Substitutions in a minibinder against a Microbacterium FHA domain-containing protein

The target was an FHA domain-containing protein from Microbacterium: MAEEPDDIDATRAAASVAPPAQRAAMYPEAPVIVVLTWDDGSRMAVYGRTLYGRNPSPEPGAVTVTVRDETLSLSKTHFEIGGDASGAWVLDRHSTNGTVLVRDGIRNPLTPGQATPLRAGDRLECGDRFASIGGGS

The starting design was a 66-residue minibinder: NMPEWPEQLKAAKVEINGRTLLILVMRDRDGKEFYNVHDLDTGKVLAKGLTEAEADAFLAKLEAEQ

Every structure and outcome here is a model's prediction, not an experimental measurement.

The first trial introduced G43->L in the binder's fourth strand, and predicted binding was looser than for the baseline, meaning the best design so far, here the starting one. Leucine adds bulk and restricts the backbone, but neither design had a reliable placement on the target, so no contact explained the loss.

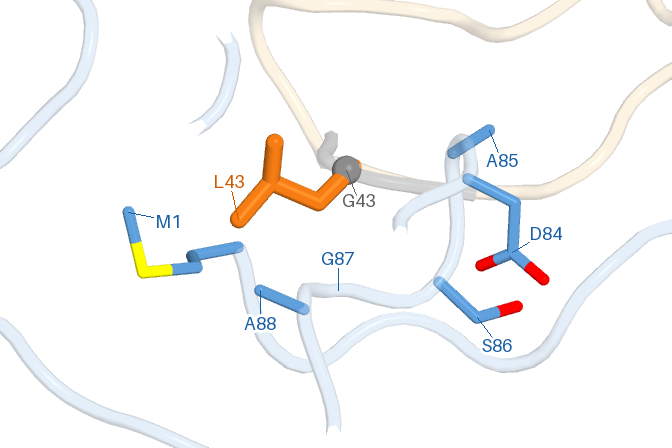
G43->L, with the old binder laid onto the new pose, the old residue in gray, the new one in orange, and target M1, D84, A85, S86, G87 and A88 in blue. Only one of the repeated predictions is pictured each time, with dashes for its possible hydrogen bonds; the text goes by what most predictions agree on, which may be fewer bonds.

The binder carrying I23->W, in the second strand, underperformed the baseline in predicted binding. A branched aliphatic side chain became a large aromatic one. The pose was uncertain with either, leaving the cause unknown.

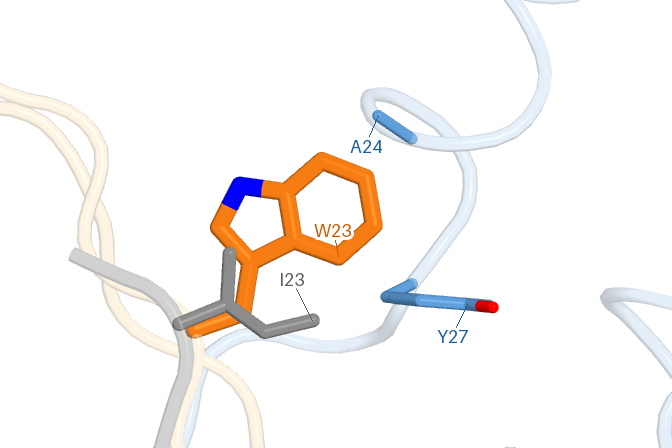
Close-up of I23->W with target A24 and Y27.

After A12->L + G43->M, in the first and fourth strands, the binder showed a loss in predicted affinity. Both substitutions added hydrophobic bulk, yet no dependable pose emerged, and their effects could not be separated.

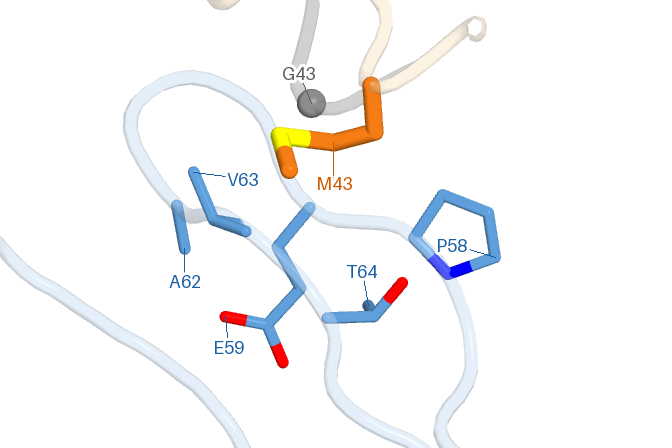
Close-up of G43->M with target P58, E59, A62, V63 and T64.

The D41->L variant was predicted to associate with the target less readily than the baseline. It traded a negative charge in a loop for a hydrophobic side chain, again without trustworthy contacts to interpret.

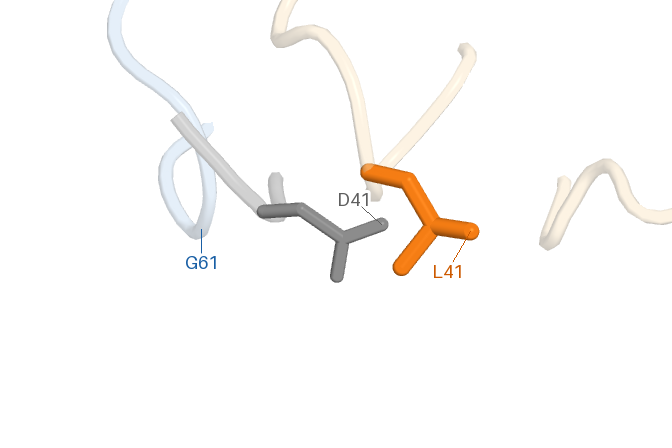
Close-up of D41->L with target G61.

When the binder acquired L40->N in the same loop, the modelled complex was less stable. This change ran the other way, from hydrophobic to polar, and also left the binder's placement unresolved.

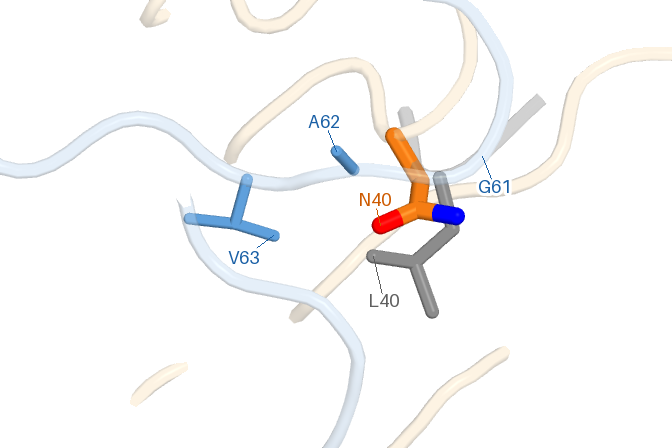
Close-up of L40->N with target G61, A62 and V63.

Introducing K10->L in the first strand gave looser predicted binding. A positive charge was removed, but the structures were too uncertain to say what it had contributed. The starting design remained the baseline.

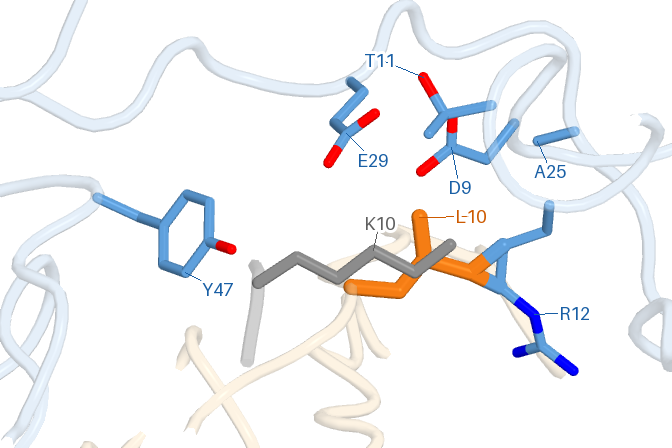
Close-up of K10->L with target D9, T11, R12, A25, E29 and Y47.

The binder carrying P6->Y, in the loop before the first strand, outperformed the baseline in predicted binding. A credible pose now appeared, in which binder Y6 made a backbone-to-backbone hydrogen bond with target R43 and rested against target M44. Proline lacks a backbone NH and constrains the chain, so replacing it may have let this segment pair with the target's strand, while an aromatic ring suits a methionine neighbour. Y6 was carried forward.

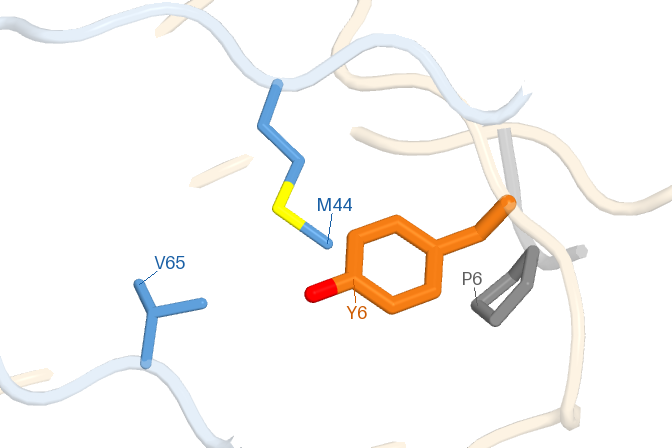
Close-up of P6->Y with target M44 and V65.

After Q8->R + V14->E, both in the first strand, the binder lost predicted affinity relative to the new baseline. Binder Q8 had hydrogen-bonded to the backbone of target R43 and A45 and lain against target M44, while binder V14 had touched target Y27. With the two charged replacements, the pose became uncertain again. Arginine may have fitted poorly along the target strand, or glutamate against the aromatic ring, but the trial could not distinguish these. Neither was kept.

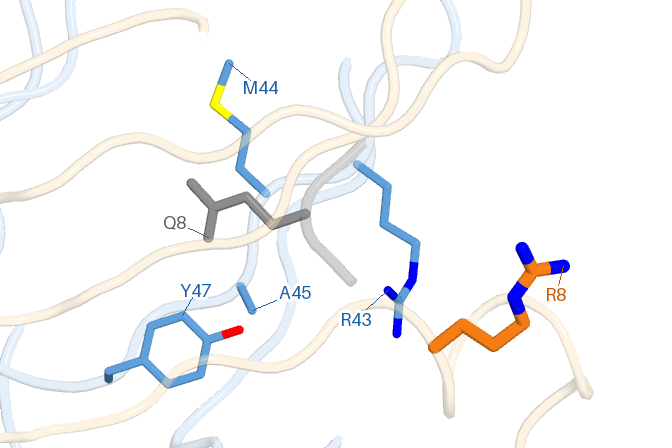
Close-up of Q8->R, with the variant laid onto the earlier design's pose, and target R43, M44, A45 and Y47.

The A12->V + V14->A variant was predicted to associate far more readily than the baseline. Both first-strand positions had contacted target Y27. Now binder V12 reached target A24, Y27, P28 and E29, while the smaller A14 still touched target Y27. The pose shifted: binder K13 gained a backbone-to-backbone hydrogen bond with target P28, and binder I16 met target Y27 as binder I23 left it. Binder Y35 lost target A24, and binder D56 moved its hydrogen bond from the backbone of target A24 to that of R23.

Positions two apart on a strand face the same way, so the pair moved bulk along one face, plausibly seating the strand better against the target loop. Neither substitution was tested alone, and both entered the baseline.

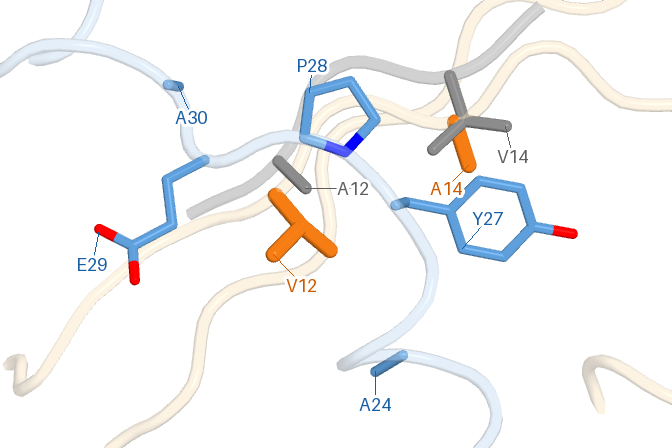
Close-up of A12->V + V14->A with target A24, Y27, P28, E29 and A30.

When the binder acquired A53->V in its helix, the modelled complex was about as stable as before. Neither side chain made a persistent contact with the target, so the added hydrophobic surface apparently had nothing to bury against. The baseline kept A53.

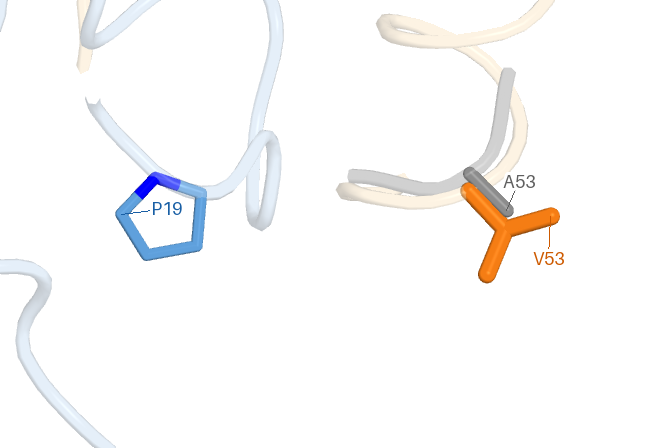
Close-up of A53->V with target P19.

Introducing A11->V + T42->L loosened predicted binding. Binder position 11, in the first strand, kept its backbone hydrogen bond with target A30, but valine leaned on A30 where alanine had touched target Y47. Binder loop position 42 only grazed target P58, E59 and P60 with either residue. Elsewhere, binder L40 and D56 gained contacts with target A62 and Q22, respectively, while binder E4 and W5 lost theirs with target R68 and D40. The branched valine may have disturbed the strand's fit, though the leucine could not be excluded. Both were dropped.

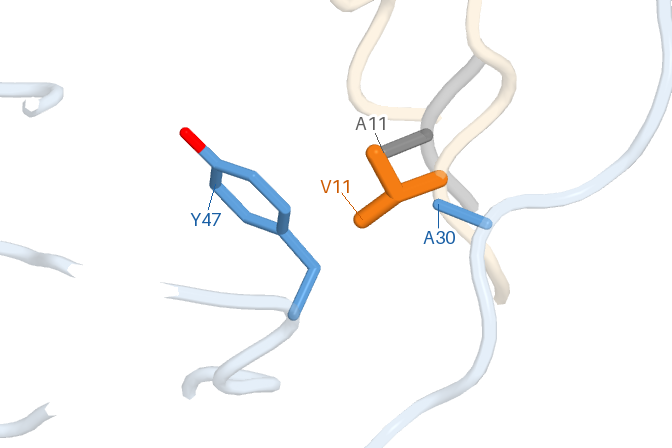
Close-up of A11->V with target A30 and Y47.

The binder carrying E52->K + E63->W, both in the helix, underperformed the baseline in predicted binding. Binder E52 had rested on target A21, whereas lysine found no lasting partner. Binder E63 had formed a salt bridge with target R23 and a hydrogen bond to target Y27, and tryptophan exchanged these for packing against target V17. Binder D56 also lost its hold on target R23, and binder V12 on target P28. The helix's acidic residues probably helped to anchor it, although neither was tested separately. The baseline stood.

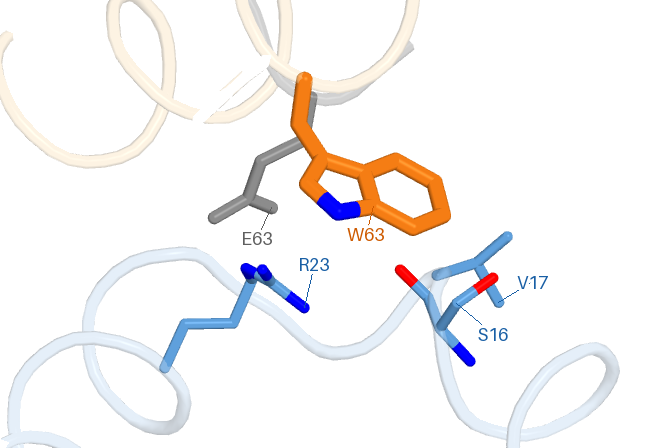
Close-up of E63->W, with the old binder laid onto the new pose, and target S16, V17 and R23.

After A14->Q, the binder showed a large loss in predicted affinity. Glutamine still touched target Y27, but its neighbours suffered: binder V12 lost target P28 and E29, and binder K13 lost its backbone bond with target P28. New contacts from binder K10, Y35 and E52 to target A24, P20 and P19, respectively, did not compensate. This single substitution suggested that a small side chain at position 14 let the strand approach the target loop closely. A14 stayed.

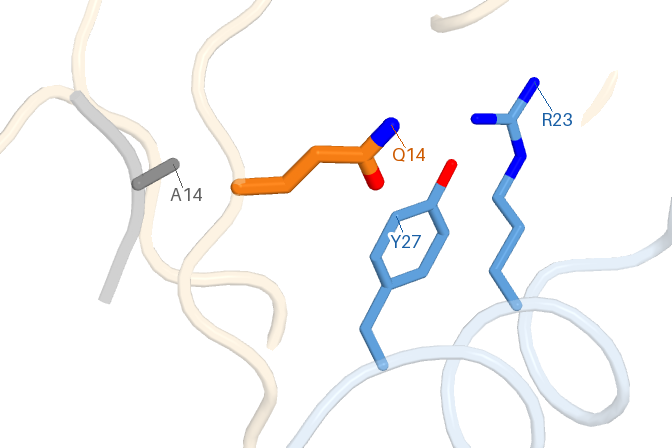
Close-up of A14->Q with target R23 and Y27.

The G43->N variant was predicted to associate less readily than the baseline. Glycine had only brushed the target around P58 to T64. Asparagine packed against target G61 and A62 and hydrogen-bonded to the A62 backbone. However, binder L40 lost its backbone bond with target G61, binder K44 left target P58, and binder Q8 lost its bond to the backbone of target A45. The new contacts seemingly displaced more useful ones. Together with the earlier leucine and methionine variants, this hinted that glycine's size or flexibility mattered here, and G43 was retained.

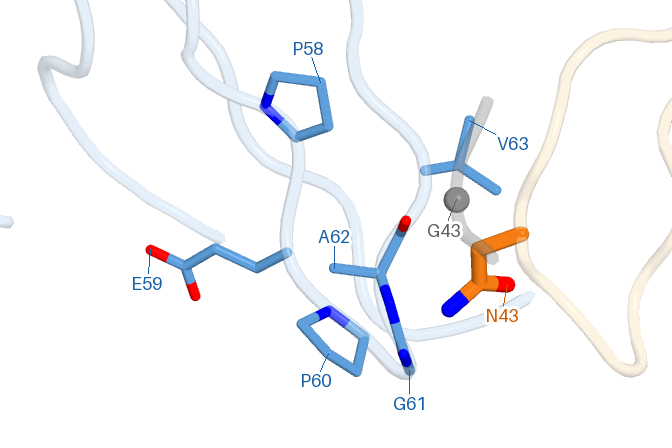
Close-up of G43->N with target P58, E59, P60, G61, A62 and V63.

When the binder acquired K13->L + L40->I, the modelled complex was more stable. In the first strand, L13 preserved the backbone bond with target P28. In the loop, I40 preserved the backbone bond with target G61 and added packing against it. Binder Y6 gained a hydrogen bond and packing with target S42, and binder Y35 reached target A21, while binder V12 and D56 stopped packing against target E29 and R23, respectively. Isoleucine branches close to the backbone, which may suit an approach to glycine, but the credit belonged to the pair. Both were carried forward.

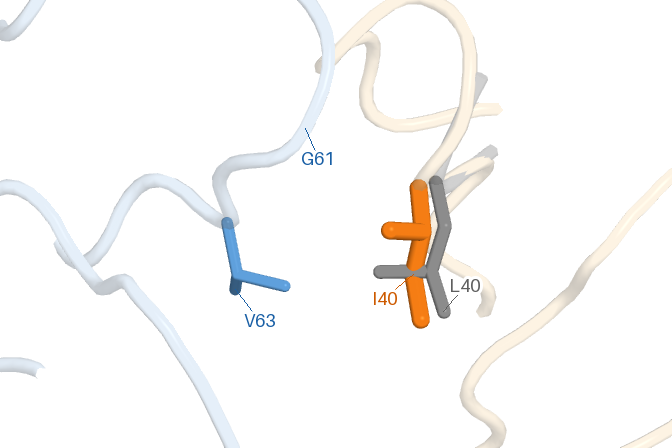
Close-up of L40->I with target G61 and V63.

Introducing L13->P + D56->E gave looser predicted binding. The pose shifted, with binder P13 making its backbone bond to target Y27 instead of P28 and touching target Y27, E29 and A30. In the helix, binder D56 had contacted target A21 and hydrogen-bonded to the backbone of target Q22 and R23, but the longer glutamate held nothing consistently. Binder A14 gained target M26, and binder E15 bonded to target A25 and Y27, while binder Y6 lost target S42 and binder Q8 lost its hydrogen bond to target Y47. Proline's missing NH may have altered the backbone pairing, and glutamate may have overreached. Neither was kept.

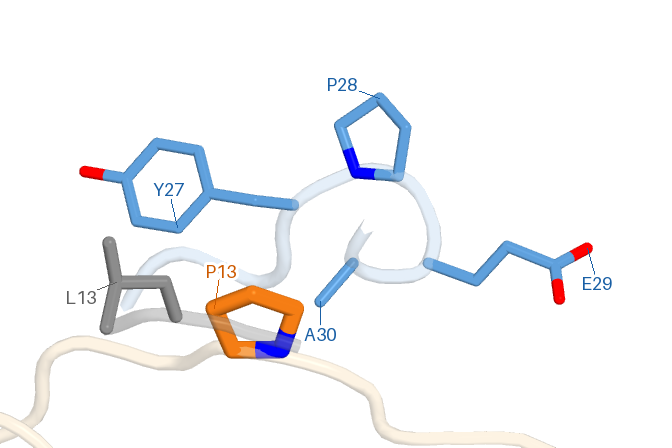
Close-up of L13->P with target Y27, P28, E29 and A30.

The best design overall carried P6->Y + A12->V + K13->L + V14->A + L40->I, had a confidently modelled interface, and was predicted to bind far better than the start: NMPEWYEQLKAVLAEINGRTLLILVMRDRDGKEFYNVHDIDTGKVLAKGLTEAEADAFLAKLEAEQ

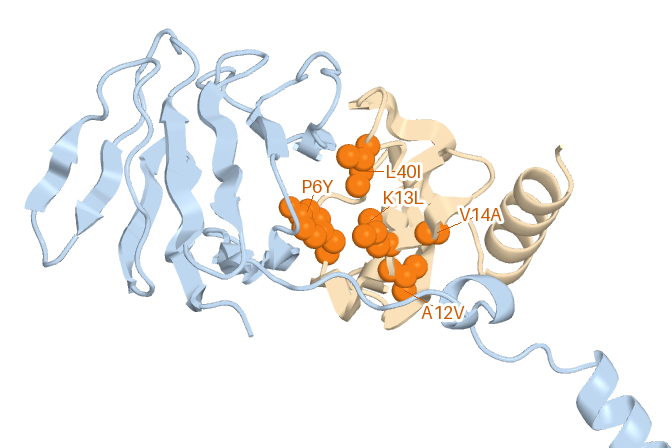
The whole final complex, with the target in pale blue, the binder in pale orange, and side chains that differ from the start as orange spheres.

Against this target, the predictions favored backbone pairing supported by closely fitted side chains. Binder Y6 and Q8 paired with target R43, binder A11 with target A30, binder L13 with target P28, and binder I40 with target G61. The preferred side chains were an aromatic at binder position 6 against target M44, a neutral amide at 8 and alanine at 11 beside target Y47, and valine at 12 with a small residue at 14 against target Y27. Leucine at 13 and isoleucine at 40 were favored together. Hydrophobic binder I16, L22 and L24 added cover over target Y27, M44 and Y47.

On the binder's helix, the predictions favored acidic residues: E52 and D56 hydrogen-bonding to the target backbone from A21 to R23, and E63 engaging target R23 and Y27. They argued most directly against a long side chain such as glutamine at binder position 14, proline at 6, and replacing glycine at 43. With less certainty, because the substitutions came in pairs, they also disfavored charges at 8 and 14, extra bulk at 11, proline at 13, and altering the helix's acidic contacts.